A lone arginine stood among many glutamates at the largely helical binding site on the Myb-like domain of the Saccharomyces cerevisiae RNA polymerase I termination factor. The binder was an antibody Fv. All structures and binding outcomes described here were computed, not measured.

Target: GSKRGSKRWSKEEEELLTTVVNEMIEEAHQYQRMKALEAANKNDRYNQMYSRGPKGKRISDNPTFKDMINWTVVSERMSGTRSRIQCRYKWNKLV

Starting design: VH: QVQLVQSGAEVKKPGSSVKVSCKASGGNSNFYPIHWVRQAPGQGLEWIGRILPLLDATNYNQKFKGRATITADKSTSTAYMELSSLRSEDTAVYYCARTSPYSGPTFGYWGQGTLVTVSS VL: QIQLTQSPSSLSASVGDRVTITCSASSSVSYVYWYQQKPGKAPKAWIYYTDRLQSGVPSRFSGSGSGTDYTLTISSLQPEDFATYYCQQDDYGPITFGGGTKVEIK

Structure prediction before any mutation:
């Protein structure tokens, strides 16, 4: 494929991008809730399952926005009609 | 709540073509790729290709490119897979499948399967 | 394309046994996904992103691995676990599945 000129995103493409990204964010949140429940059910101290960063912050407990979104998967959900970089930049414009 | 309902079993002669349909109900099914996967009797799973109905975008397993044609009708939420120049080794159950939300790229929704038998 | 080789192709085990199924990729992949299939039925999604259980999957199942080597483990085999298990990748080229591992109860 060629990227010689960017094509405007259709409304359908924008709706799809938004749907996919929001699903990934919710998936990440659901996964974190599931891990917290598993730790509580096993009487494990959940805080001890994850490394702590400097100054007491938990690196693995609080994923950043970029950690929740895999732009390669987003591009694949669009059947590769837009690259991962195009998807990321477009999303940043929409938010 | 998402259902994928496929057309019925078919018996075909070598050299002919078959077209299997997959009607999706529930959800925004046009927003999700519909994949086609086949399974010969007693064998494993083989991916044929997919279509994203919203964008009319297809991707094929190169093994089937030239024989498989995947299309979709957005207005009826129905995807189709046509396989031409059938041979006996194309005898298989043909499934359509779709990803489910919140489980990554795995296929959470599957049609019931369509048995295609190719015999002389 | 990436070839996935499952081992063993079949196994027989007793209720309560620990069962381990392997999936080896011909080159490195980011994740493996697992499906359970019972005779006459479509496959069911079982494990995604290597080690995350689908909703409703019993906690006796687990997944692990990285690079080229991945496993599905059943910690205490139950009669309802009789099925064929398939691994899958979608990282490179066409989607491919492993050849399957049939688990039979002794």
């Amino acid at each position: 494929g060629s990227k010689r000129g960017s094509k405007r995103w259709s409304k359908e493409e924008e709706e799809l991008l938004t749907t996919v990204v929001n699903e990934m964010i919710e998936e990440a949140h659901q996964y974190q809730r599931m891990k917290a429940l598993e730790a509580a059910n096993k009487n494990d101290r959940y805080n001890q399952m994850y490394s702590r960063g400097p100054k007491g912050k938990r690196i693995s407990d609080n994923p950043t926005f970029k950690d929740m979104i895999n732009w390669t998967v987003v591009s694949e959900r669009m059947s590769g009609t837009r690259s991962r970089i195009q998807c990321r930049y477009k999303w940043n414009k929409l938010v | 709540q998402v259902q994928l309902v496929q057309s019925g079993a078919e018996v075909k002669k070598p050299g002919s073509s078959v077209k299997v349909s997959c009607k999706a109900s529930g959800g925004n099914s046009n927003f999700y790729p519909i994949h086609w996967v086949r399974q010969a009797p007693g064998q494993g799973l083989e991916w044929i290709g997919r279509i994203l109905p919203l964008l009319d975008a297809t991707n094929y397993n190169q093994k089937f490119k030239g024989r498989a044609t995947i299309t979709a009708d957005k207005s009826t939420s129905t995807a189709y897979m046509e396989l031409s120049s059938l041979r006996s080794e194309d005898t298989a159950v043909y499934y359509c499948a779709r990803t489910s939300p919140y489980s990554g790229p795995t296929f959470g929704y599957w049609g019931q399967g369509t048995l295609v038998t190719v015999s002389s | 394309q990436i070839q996935l080789t499952q081992s063993p192709s079949s196994l027989s085990a007793s209720v309560g046994d620990r069962v381990t199924i392997t999936c080896s990729a011909s080159s490195s992949v980011s994740y493996v996904y697992w499906y359970q299939q019972k005779p006459g039925k479509a496959p069911k999604a079982w494990i995604y992103y290597t080690d995350r259980l689908q909703s409703g999957v019993p906690s006796r199942f687990s997944g692990s691995g990285s690079g080229t080597d991945y496993t599905l483990t059943i910690s205490s085999l139950q009669p309802e676990d009789f099925a064929t298990y398939y691994c899958q990748q979608d990282d490179y080229g066409p989607i491919t599945f492993g050849g399957g591992t049939k688990v039979e109860i002794k």

The prefixes H: and L: mark the binder's heavy and light chains, each numbered sequentially; unprefixed residues belong to the target.

## Round 1

H:P33S/H:T99R/H:T106S replaced H:Pro33 (CDR-H1) and H:Thr99 (CDR-H3), which both grazed Arg77, and the noncontacting H:Thr106. With these substitutions, the binder was predicted to bind much as before, so the starting design remained the current lead. H:Ser33 hydrogen-bonded to Ser79 and H:Arg99 formed a salt bridge with Glu76, gains perhaps offset by lost CDR-H3 contacts with Glu27.

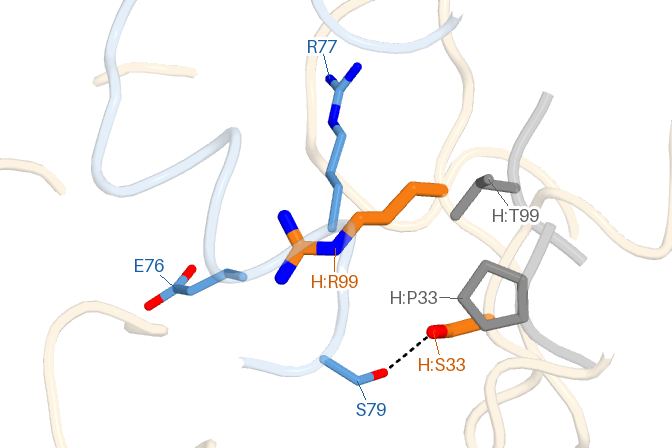
H:P33S/H:T99R near Glu76, Arg77 and Ser79, with old side chains gray, new ones orange and target residues blue. Here and below, any dashes link polar atoms that lie close in one sampled model; the text counts only contacts that most of the models share.

## Round 2

H:P33E/H:T99R/H:Y102T/L:D91S revisited both positions beside Arg77 and replaced H:Tyr102, which lay against Glu23, Glu26 and Glu27, and the noncontacting L:Asp91. The modelled interface was more stable, and this design became the current lead. In a shifted pose, H:Glu33 hydrogen-bonded to Ser79, H:Arg99 paired with Glu23 and Glu27, and H:Thr102 brushed Gln30. Removing the bulky ring may have let the arginine reach these glutamates.

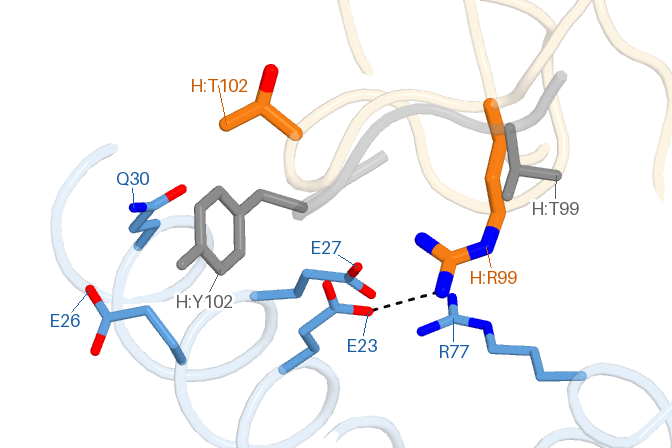
H:Y102T/H:T99R with Glu23, Glu26, Glu27, Gln30 and Arg77.

## Round 3

H:S29T/L:S30D/L:Y92D altered CDR-H1, CDR-L1 and CDR-L3 residues that lacked persistent target contacts. Against the current lead, it slightly raised predicted affinity and was carried forward. The new residues were equally detached, and H:Arg99 lost its Glu27 salt bridge, so the contacts did not explain the gain.

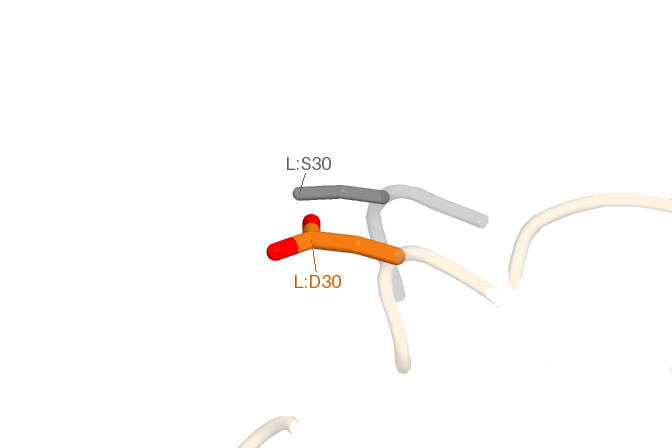
L:S30D, with no target residue close enough to draw.

## Round 4

H:N28K/H:S103G/L:D92N also changed residues without lasting contacts. It was expected to weaken binding greatly and was discarded. H:Lys28 paired with Glu15 and H:Gly103 grazed Glu27, but the pose moved and H:Phe31 lost its packing against Glu15, Leu16 and Thr19. A surface salt bridge probably could not replace that aromatic packing.

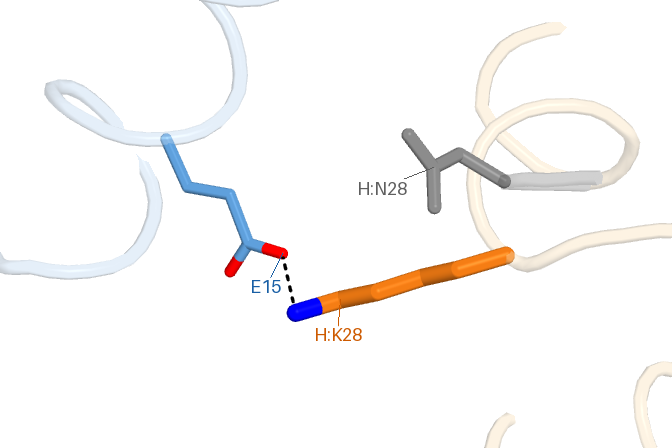
H:N28K beside Glu15, with the old binder overlaid on the new pose.

## Round 5

H:S103G/H:P105L/L:D90H replaced CDR-H3 and CDR-L3 residues that were not steadily engaged. Relative to the current lead, it slightly strengthened the computed association and was retained. As the pose shifted, the H:Gly103 backbone hydrogen-bonded to Glu27, H:Leu105 settled against Val73 and Glu76, and L:His90 brushed Glu76. H:Arg50 also gained a salt bridge with Glu76. Added nonpolar contact and a more flexible loop may both have helped.

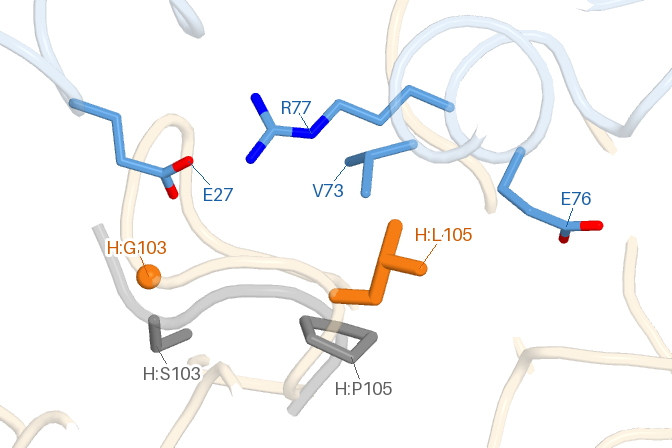
H:P105L/H:S103G with Glu27, Val73, Glu76 and Arg77.

## Round 6

H:F31H/H:E33A/L:H90E/L:I95V changed the ring covering Glu15, Leu16 and Thr19, the glutamate bonded to Ser79, the histidine near Glu76 and a noncontacting isoleucine. It left predicted binding essentially unchanged and was not kept. H:His31 preserved the packing, H:Ala33 lost the hydrogen bond, and L:Glu90 met Glu76 despite their like charges. Another ring thus seemed acceptable in place of H:Phe31.

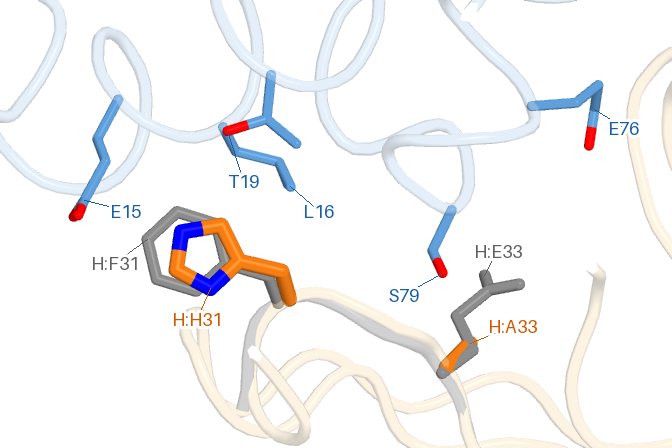
H:F31H/H:E33A with Glu15, Leu16, Thr19 and Ser79.

## Round 7

H:R99D/H:P101R/H:T102Y altered CDR-H3, where H:Arg99 paired with Glu23, H:Pro101 contacted Glu23 and Arg77, and H:Thr102 now touched Glu26, Glu27 and Gln30. The variant was predicted to bind far less avidly and was dropped. H:Asp99 paired with Arg77, H:Arg101 paired with Glu23, and H:Tyr102 contacted Glu27 and Gln30, while H:Arg50 lost Glu76 and Ser79. An added carboxylate facing this acidic surface, or the restored tyrosine bulk, may have outweighed the new salt bridges.

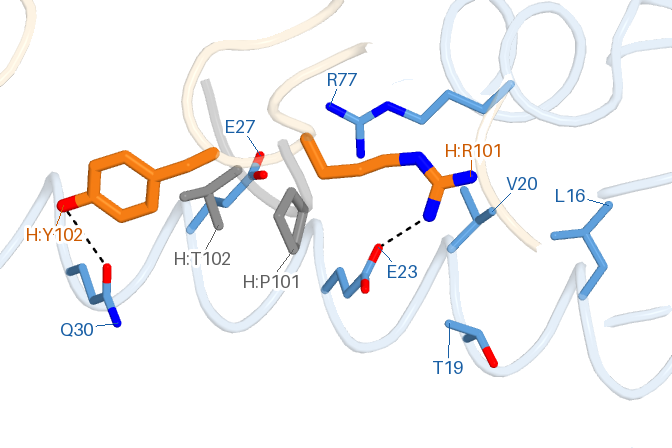
H:P101R/H:T102Y with Glu23, Glu27, Gln30 and Arg77.

## Round 8

H:P101F/H:T102K/L:Y31S replaced the same proline and threonine, along with L:Tyr31, which hydrogen-bonded to Asn70. The computed interface was less stable, and the current lead stood. H:Phe101 only skimmed Glu23 and Arg77, H:Lys102 kept Glu27 and Gln30, and L:Ser31 did not reach Asn70. H:Gly104 and L:Tyr49 also released Glu27, so lost hydrogen bonds were a likely cause.

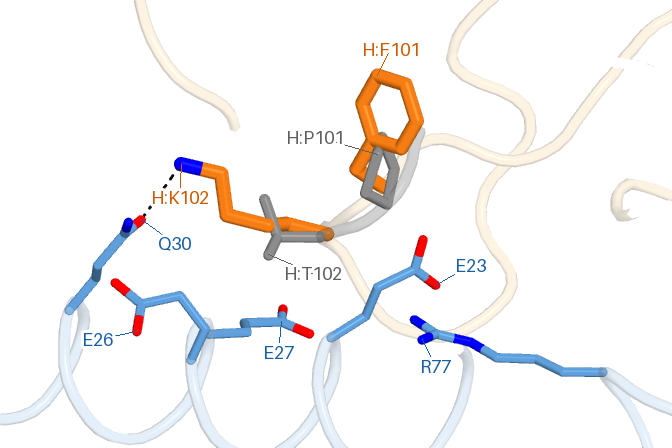
H:T102K/H:P101F with Glu23, Glu26, Glu27, Gln30 and Arg77.

## Round 9

H:F31Y/H:P101R/L:H90R/L:S91E changed the ring over Leu16, the proline against Glu23, the histidine near Glu76 and a noncontacting serine. Predicted affinity stayed near baseline, and the variant was set aside. H:Tyr31 kept the packing and hydrogen-bonded to Glu15, while H:Arg101 and L:Arg90 paired with Glu26 and Glu76, respectively. The cost of stripping water from these charges may have cancelled their attraction.

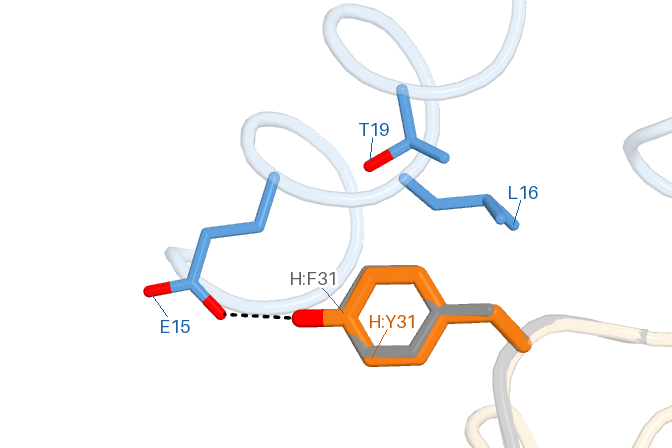
H:F31Y with Glu15, Leu16 and Thr19.

## Round 10

H:F31R/H:R50Q/H:L105V/L:Y48K replaced that ring, the CDR-H2 arginine paired with Glu76, the leucine against Val73 and Glu76, and a framework tyrosine grazing Glu27. It was expected to weaken binding sharply and was discarded. H:Arg31 paired with Glu15 and L:Lys48 with Glu27, but the aromatic packing vanished, H:Val105 fell short of Val73, and H:Gln50 offered only a hydrogen bond to Ser79. Lost packing probably outweighed the polar gains, although no substitution was tested alone.

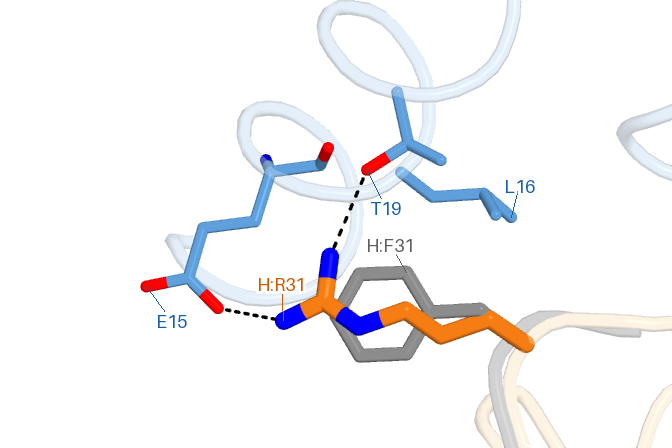
H:F31R with Glu15, Leu16 and Thr19.

## Round 11

H:E33A/H:P101R/H:T102S/L:H90R altered residues whose partners included Ser79, Glu23, Gln30 and Glu76, respectively. It did not appreciably alter the modelled association, and the current lead remained. H:Arg101 paired with Glu23 and L:Arg90 with Glu76, whereas hydrogen bonds to Ser79, Gln30 and Glu27 were lost. These changes may have balanced out.

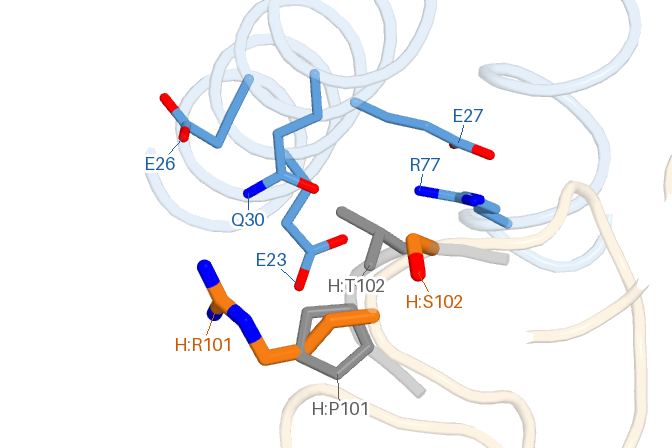
H:T102S/H:P101R with Glu23, Glu26, Glu27, Gln30 and Arg77.

## Round 12

H:E33Q/H:G104R/L:R52V changed the glutamate at Ser79, a glycine whose backbone bonded to Glu27 and Arg77, and a CDR-L2 arginine resting on target Tyr31. It weakened predicted binding and was dropped. H:Gln33 and L:Val52 kept their partners, and H:Arg104 touched Glu27 and Gln30 but lacked the glycine's backbone bonds. H:Arg50 also lost Glu76 and Ser79. A large side chain may have disturbed a loop conformation suited to glycine.

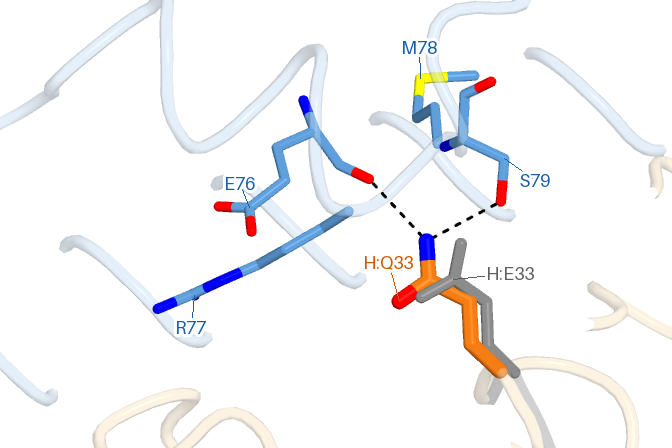
H:E33Q with Glu76, Arg77, Met78 and Ser79.

## Round 13

H:E33P/H:G103L/L:V32I/L:P94L replaced the Ser79-bound glutamate, a glycine bonded to Glu27 and two noncontacting light-chain residues. The variant was predicted to bind about as avidly as before and was not adopted. H:Pro33 lost the Ser79 hydrogen bond and H:Arg50 its salt bridge, while L:Leu94 grazed Glu76. H:Leu103 kept the Glu27 bond, presumably because it required only the backbone.

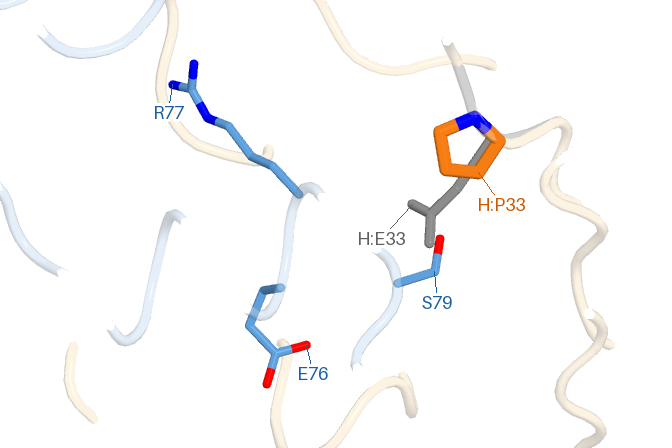
H:E33P with Glu76, Arg77 and Ser79.

## Round 14

H:R99V/H:G103N/L:Y49H changed the arginine paired with Glu23, the same glycine, and a tyrosine contacting Glu27 and Val73. The modelled interface was about as stable as before, leaving the current lead in place. H:Asn103 kept the backbone bond, H:Val99 merely brushed Arg77, and L:His49 disengaged. Relief of repulsion between H:Arg99 and Arg77 may have offset the lost contacts.

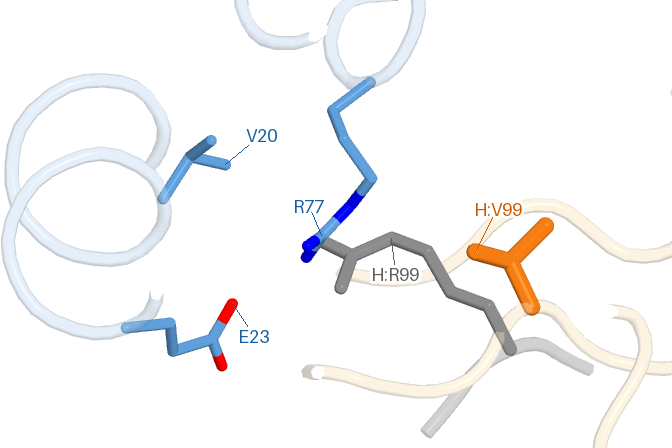
H:R99V with Val20, Glu23 and Arg77.

## Final design and target preferences

The round 5 design was the best overall and was predicted to bind far better than the start, with a confidently modelled interface. It carried H:S29T/H:P33E/H:T99R/H:Y102T/H:S103G/H:P105L and L:S30D/L:D90H/L:D91S/L:Y92D.

Final design: VH: QVQLVQSGAEVKKPGSSVKVSCKASGGNTNFYEIHWVRQAPGQGLEWIGRILPLLDATNYNQKFKGRATITADKSTSTAYMELSSLRSEDTAVYYCARRSPTGGLTFGYWGQGTLVTVSS VL: QIQLTQSPSSLSASVGDRVTITCSASSSVDYVYWYQQKPGKAPKAWIYYTDRLQSGVPSRFSGSGSGTDYTLTISSLQPEDFATYYCQQHSDGPITFGGGTKVEIK

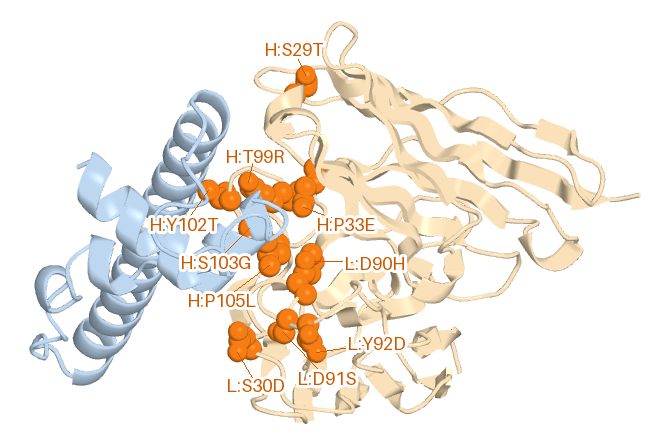
The final complex, with the target pale blue, the binder pale orange and side chains differing from the start as orange spheres.

Because substitutions came in groups, individual preferences remained inferences. The predictions favored a heavy-chain-dominated interface, with a ring at H:31 over Glu15, Leu16 and Thr19, and leucine at H:105 against Val73 and Glu76. The unvaried H:Leu52, H:Leu54 and H:Leu55 added packing around Met78 and Leu16. In CDR-H3, they favored a small polar residue at H:102 and glycine at H:104, whose backbone reached Glu27 and Arg77. Arginine or valine served at H:99, while H:33, H:103 and L:90 tolerated varied side chains.

The predictions disfavored combinations containing aspartate at H:99, phenylalanine at H:101 or arginine at H:104. Despite the site's acidity, extra salt bridges brought no dependable gain, and designs that acquired them while losing the H:31 packing were predicted to bind far more weakly.